Side-chain changes in a minibinder against a DUF433 protein

The starting design was a helical minibinder of 90 residues, modelled against a DUF433 domain-containing protein from a Chloroflexota bacterium.

Target sequence: MSGNGRHLLGRYIVADPAICHGKPTFRGTRIMVWQVLDMLAEGLAWETIIEECHNSIGKDAIAEAIKLSGQAFIMHADEFALEPVAA

Starting design: SAEKKYKIVIAKLKQLIKVASPELKKFGKEVLKGIKTVKSHEKFLAEAVELLTELAEKMAKGEATEDDIKDVLVQLKLLYRQAKKEMAAQ

Computed backbone of the complex, before any changes:
Amino acid sequence: MSGNGRHLLGRYIVADPAICHGKPTFRGTRIMVWQVLDMLAEGLAWETIIEECHNSIGKDAIAEAIKLSGQAFIMHADEFALEPVAA
Amino acid sequence: SAEKKYKIVIAKLKQLIKVASPELKKFGKEVLKGIKTVKSHEKFLAEAVELLTELAEKMAKGEATEDDIKDVLVQLKLLYRQAKKEMAAQ
């Protein structure tokens, strides 16, 4: 057994090896978290994002994606450094 | 080639639209129109062929639901949206 294989990352977000190669997606869809984050970065309103996703996700799912992404960035911030920071 | 993949995508999407519910037919036609704007974007077209082929296999087994069709259409829409951005950036 490949461990549990499927990992719930939150109430609305899952990493399932069978879906999008295990990339974080919204439960019950093939929509990847990064696709929603990209639309947020473009400045799209949450209602517009939901319409683009054909109502497959809601505002609480979008909010969770933002929160988890922020937490992941905090935990892994030094992995994003382009240049070493002198202590 | 992009042209060959484009023809496959259009043919499979038209077949999908033919069997979809009225609501998903409308959405599928919207997606079809959007894909025509990115007919030279080979990366998008390759991904679209893969998605539509997987759905077609599931449909042939009698295992595809309306939700499966919707999920593929949503992903196609999000993918061509990204392709349009990449083409505009040149």

The binder sat mainly on its fourth helix. Its Val74 lay against target Ile31 and Cys53, its Leu78 nestled among target Ile31, Gln35, Met39 and Glu52, and its Gln75 hydrogen-bonded to target Gln35. Binder Lys77, Arg81 and Lys85 formed salt bridges across target Glu42 and Glu52, while binder Phe27 and Lys70 met target His54 in a loop.

All structures and effects here were computed, from models judged at their interface, and none was measured. Each candidate carried changes to the best binder so far, called the reference.

1. Aspartate 71 went to asparagine and leucine 78 to valine. Asp71 had grazed target Gly28 and Thr29, and Leu78 had covered the patch around target Ile31 and Met39. Predicted binding was reduced, and the reference stood. No reliable pose emerged. Valine may be too short to fill the patch, though the changes were not tested apart.

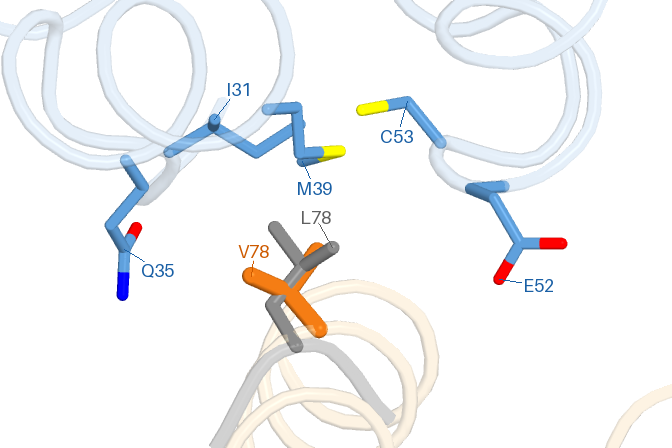
Leucine 78 (gray) to valine (orange), with target Ile31, Gln35, Met39 and Glu52 in blue. These views use one predicted model apiece and draw its polar contacts as dashes; only those that persist from model to model count as bonds in the text.

2. Arginine 81 was changed to leucine and lysine 85 to asparagine. Both had paired with target Glu42, and Arg81 also with target Glu52. This was expected to hurt badly and was dropped. The binder could not be placed with confidence, plausibly because neutral side chains cannot replace those salt bridges.

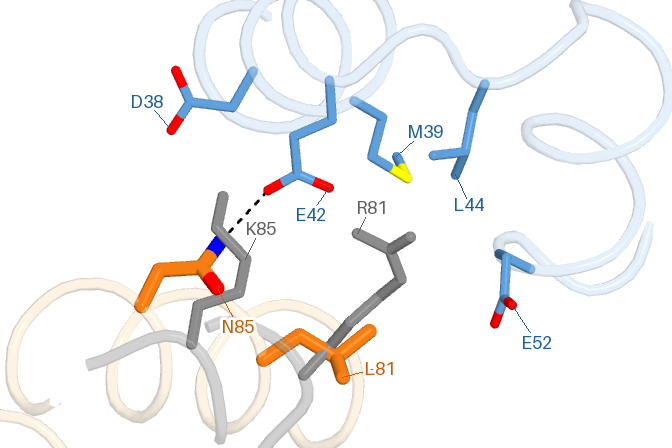
Arginine 81 to leucine and lysine 85 to asparagine, near target Asp38, Glu42 and Glu52.

3. Phenylalanine 27 to isoleucine came with leucine 51 to lysine. Phe27 had rested on target His54, and Leu51 had brushed target Arg30. Predicted binding fell, so neither was kept. The pose was uncertain, but losing an aromatic partner for histidine or setting a positive charge near arginine could each have contributed.

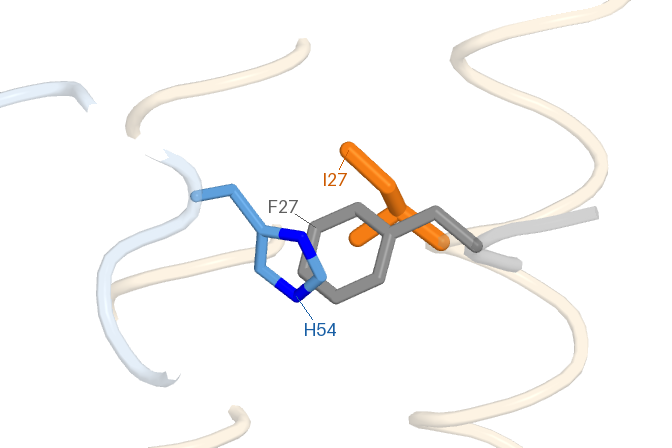
Phenylalanine 27 to isoleucine, beside target His54.

4. Lysine 77 went to leucine and arginine 81 to histidine. Both had formed salt bridges with target Glu52, and Arg81 another with target Glu42. A large reduction in predicted binding left the reference in place. There was no dependable pose. Histidine is shorter than arginine and mostly uncharged, so target Glu52 probably lost both its positive partners.

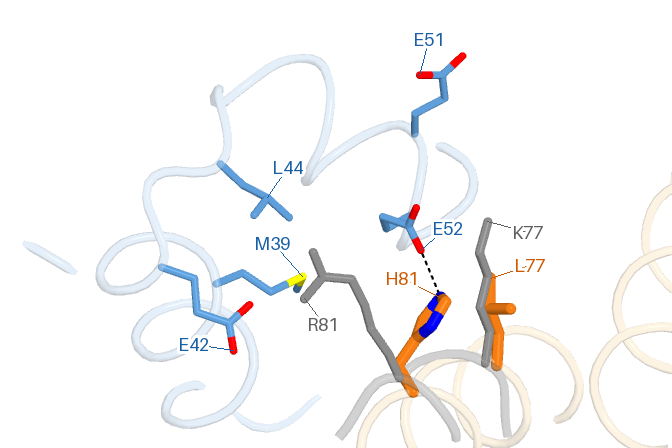
Lysine 77 to leucine and arginine 81 to histidine, with target Glu42, Glu51 and Glu52.

5. This candidate changed phenylalanine 27 to histidine and lysine 85 to phenylalanine. The old residues had contacted target His54 and Glu42, respectively. Predicted binding was sharply reduced, and the pair was set aside. No clear placement was found; a ring at position 85 may be a poor substitute for a charge facing glutamate.

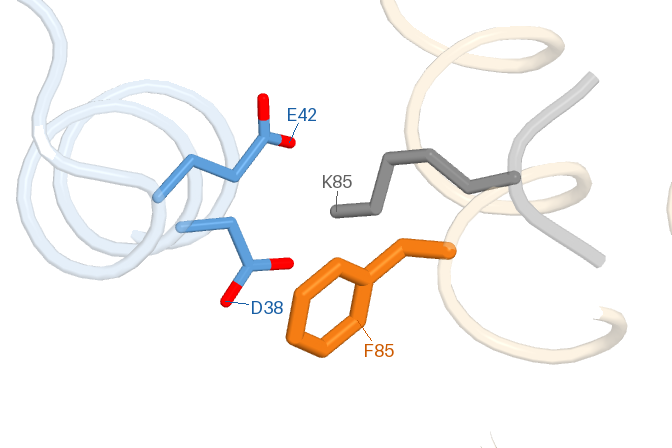
Lysine 85 to phenylalanine, near target Asp38 and Glu42.

6. Lysine 77 to histidine was paired with leucine 78 to phenylalanine. Both had touched target Glu52, and Leu78 also target Ile31, Gln35 and Met39. The changes were expected to hurt greatly and were discarded. With the pose unresolved, crowding by the larger ring and loss of a salt bridge remained only possible causes.

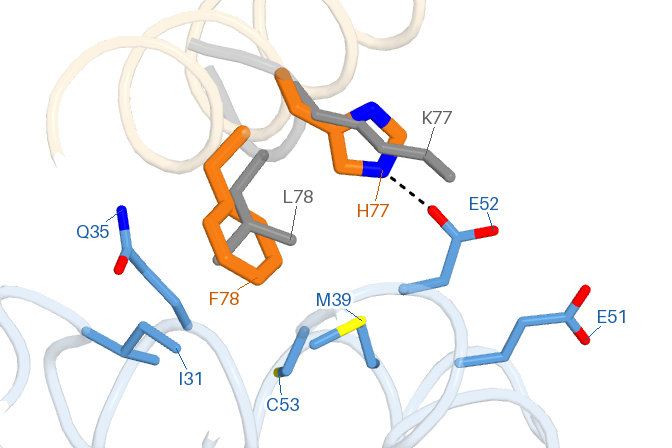
Lysine 77 to histidine and leucine 78 to phenylalanine, with target Ile31, Met39 and Glu52.

7. Aspartate 67 went to glutamine and aspartate 71 to asparagine. Asp67 had no lasting contact, and Asp71 only skimmed target Gly28 and Thr29. Predicted binding improved, and this became the reference. Asn71 hydrogen-bonded to the backbone of target Gly28 and lay against target Thr29 and Arg30, while Gln67 just reached target Gly28. An amide can donate a hydrogen bond where a carboxylate cannot, which may suit this loop. The result also pointed to Val78 as the likelier problem in candidate 1.

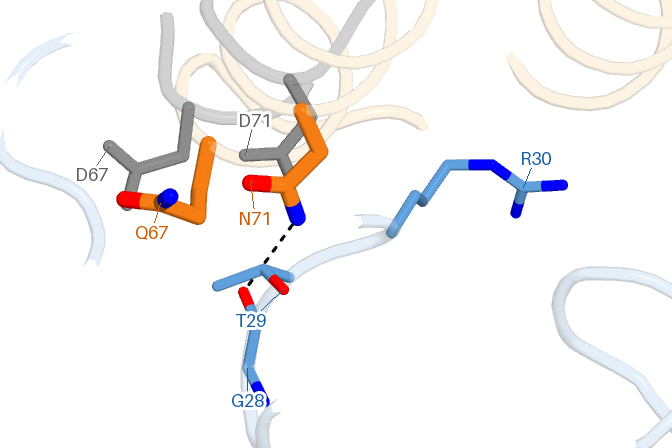
Aspartate 67 to glutamine and aspartate 71 to asparagine, by target Gly28, Thr29 and Arg30.

8. Leucine 78 was changed to phenylalanine and arginine 81 to glutamine. Both had lain against target Met39, with Leu78 also on target Ile31 and Arg81 bridging target Glu42 and Glu52. Predicted binding dropped steeply, and the reference held. The model gave no trustworthy pose; extra bulk, lost charge or both could have been responsible.

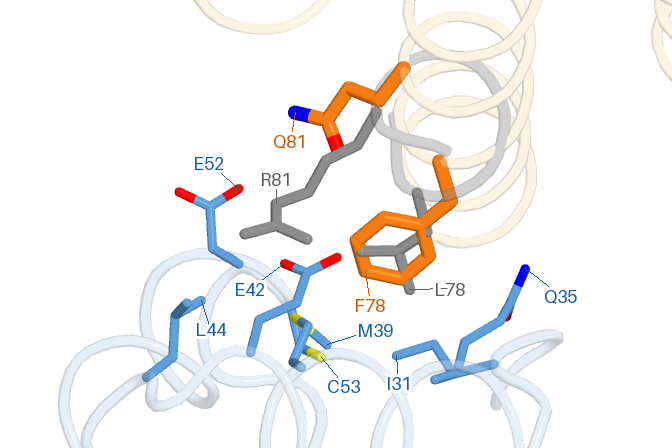
Leucine 78 to phenylalanine and arginine 81 to glutamine, with target Ile31, Met39, Glu42 and Glu52.

9. Lysine 70 went to proline and lysine 85 to leucine. Lys70 had leaned on target His54 and hydrogen-bonded to its backbone, and Lys85 had paired with target Asp38 and Glu42. Predicted binding was greatly reduced, and neither was retained. Pro70 made no stable contact and Leu85 touched target Glu42 without a salt bridge, although binder Val74 gained target His54. The lost polar contacts probably mattered, and proline may also have disturbed the helix.

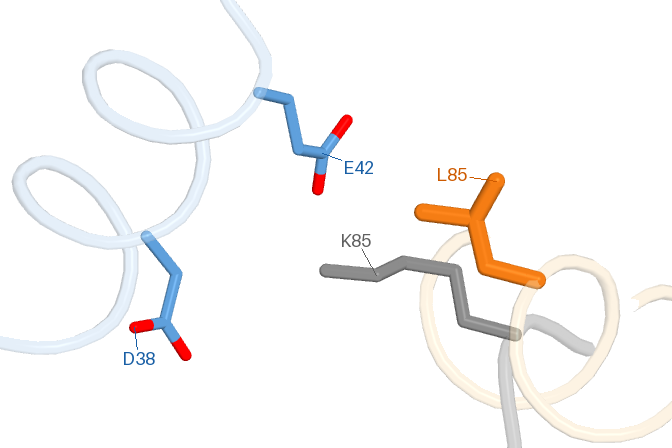
Lysine 85 to leucine, beside target Asp38 and Glu42.

10. Asparagine 71 to glutamine accompanied arginine 81 to phenylalanine. Asn71 had held the target loop from Gly28 to Arg30, and Arg81 had contacted target Met39, Glu42 and Glu52. The combination was expected to hurt and was not adopted. Gln71 hydrogen-bonded to target Ser56 and the backbone of target Arg30, and binder Gln67 to the backbone of target Gly28. Phe81 merely rested on target Glu52, so the missing salt bridges seemed to outweigh these gains.

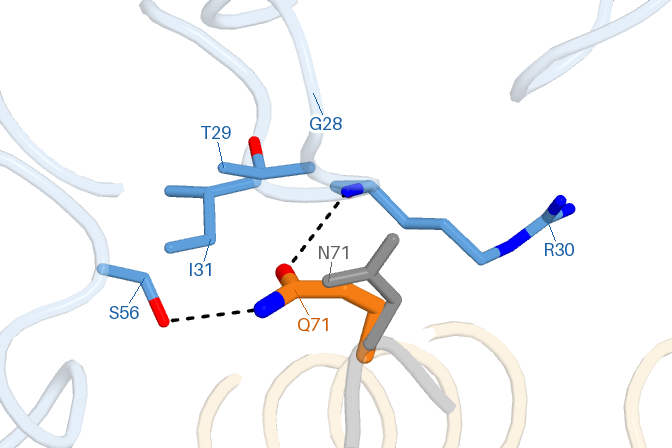
Asparagine 71 to glutamine, with target Gly28, Thr29, Arg30 and Ser56.

11. Asparagine 71 went to alanine and lysine 77 to tyrosine. Asn71 had hydrogen-bonded to target Gly28, and Lys77 had paired with target Glu52. Predicted binding was essentially unchanged, and the reference stayed. Ala71 still met target Thr29 and Arg30, while binder Gln67 took over the bond to target Gly28. Tyr77 hydrogen-bonded to target Glu52 and joined binder Val74 against target His54, where binder Lys70 lost its packing. Gains and losses may have balanced.

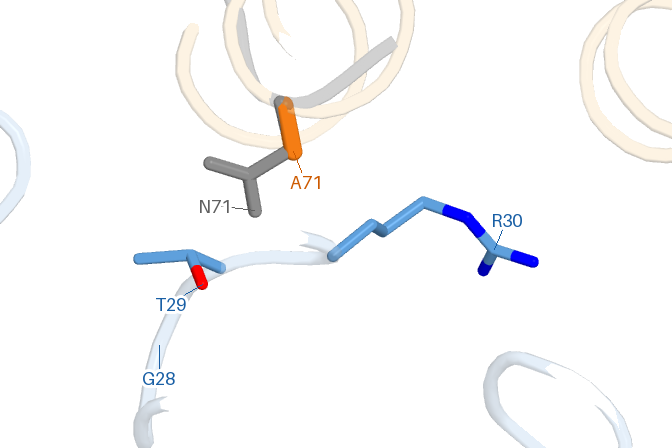
Asparagine 71 to alanine, near target Gly28, Thr29 and Arg30.

12. The changes were leucine 51 to glutamate and arginine 81 to leucine. Leu51 had lightly contacted target Arg30, and Arg81 had spanned target Met39, Glu42 and Glu52. Reduced predicted binding ruled the pair out. Glu51 formed a salt bridge with target Arg30, but Leu81 scarcely reached target Glu52. The new bridge apparently did not make up for those lost.

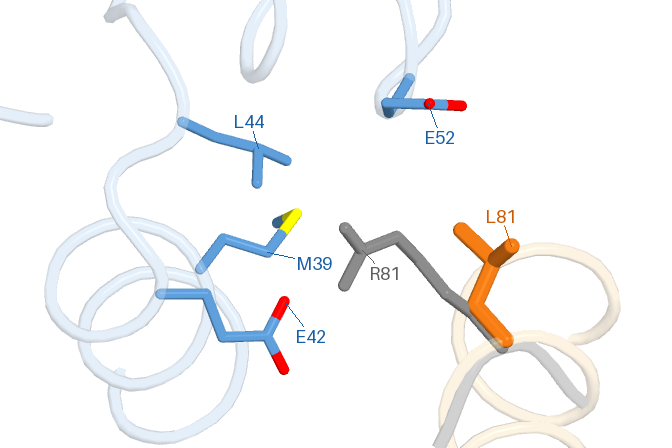
Arginine 81 to leucine, with target Met39, Glu42 and Glu52.

13. Valine 72 went to isoleucine and valine 74 to asparagine. Val72 had grazed target Arg30, and Val74 had sat on target Ile31 and Cys53. This was expected to hurt severely and was left behind. No convincing pose was obtained. A polar amide at position 74 would likely be costly to bury against that nonpolar surface.

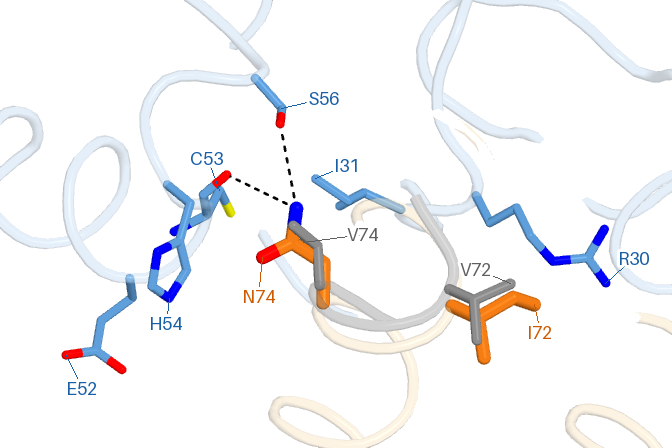
Valine 72 to isoleucine and valine 74 to asparagine, near target Arg30, Ile31 and Cys53.

14. Phenylalanine 27 to histidine was combined with leucine 78 to aspartate. Phe27 had met target His54, and Leu78 target Ile31, Gln35, Met39 and Glu52. Predicted binding was much reduced, and the reference remained. Placement was unreliable, but aspartate would presumably bring an unfavorable charge into a largely nonpolar site beside target Glu52.

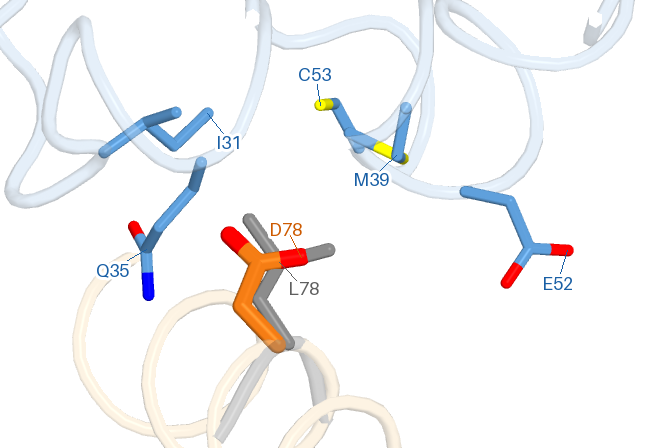
Leucine 78 to aspartate, overlaid on the reference pose, with target Ile31, Met39 and Glu52.

15. Lysine 5 went to tyrosine and leucine 51 to alanine. Lys5 had no consistent target contact, and Leu51 had brushed target Arg30. The pair was expected to help and was carried forward as the reference. Tyr5 stayed off the interface, Ala51 still only brushed target Arg30, and binder Val74 gained contact with target His54. The changed residues' own contacts did not explain the improvement.

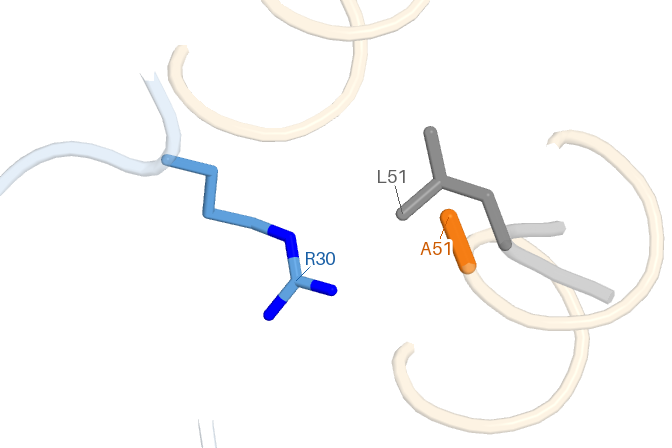
Leucine 51 to alanine, beside target Arg30.

16. Alanine 2 was changed to serine and methionine 59 to arginine, at positions without regular target contact. Predicted binding stayed about level, so the reference was retained. Neither new residue engaged the target, which probably explained the lack of effect, although binder Glu50 now touched target His21.

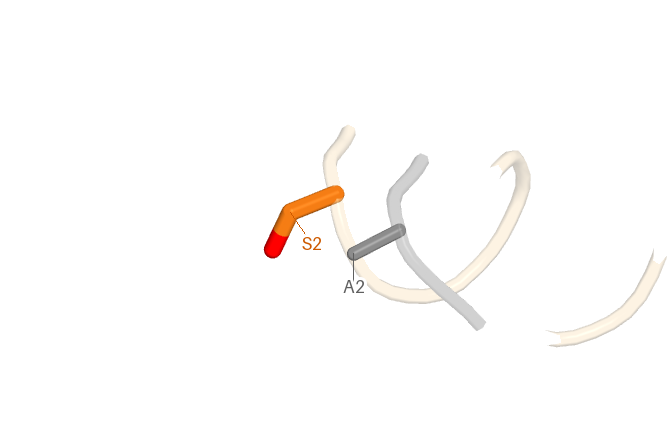
Alanine 2 to serine, with no target residue near enough to show.

The best design was candidate 15: SAEKYYKIVIAKLKQLIKVASPELKKFGKEVLKGIKTVKSHEKFLAEAVEALTELAEKMAKGEATEQDIKNVLVQLKLLYRQAKKEMAAQ

It carried lysine 5 to tyrosine, leucine 51 to alanine, aspartate 67 to glutamine and aspartate 71 to asparagine. Predicted binding was greatly improved over the start, with moderate confidence in the modelled interface. Around the central contacts, binder Glu50 hydrogen-bonded to target His21, binder Glu54 and Gln75 engaged target Arg30, and binder Gln82 lay on target Trp34.

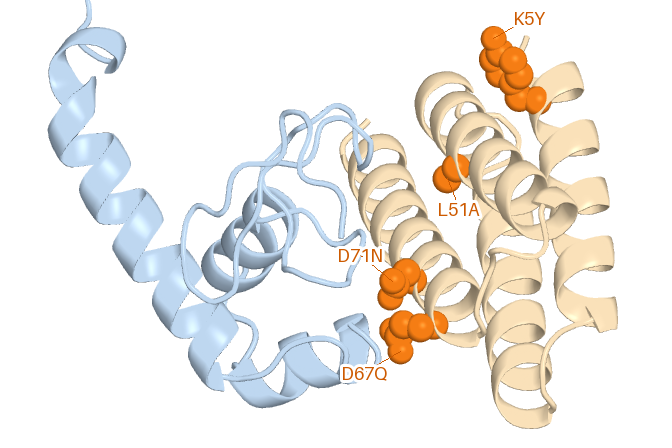
The final complex, with the target pale blue, the binder pale orange and the changed side chains as orange spheres.

For this target, the predictions favor a helix with a compact nonpolar center: binder Val74 and Leu78 over target Ile31, Met39 and Cys53. Beside it they favor long, positive side chains at binder positions 81 and 85, facing target Asp38, Glu42 and Glu52. Toward the target loop from Gly28 to Arg30, they prefer neutral amides to aspartates at binder positions 67 and 71, though alanine at 71 was tolerated alongside tyrosine at 77. They also support keeping binder Phe27 and Lys70 against target His54, and taking binder Tyr5 and Ala51 together. Because changes came in pairs, each position's role is an inference. On that basis, the predictions argue against removing the charge at 81 or 85, making 74 polar, shrinking, enlarging or charging 78, and placing proline in the binding helix.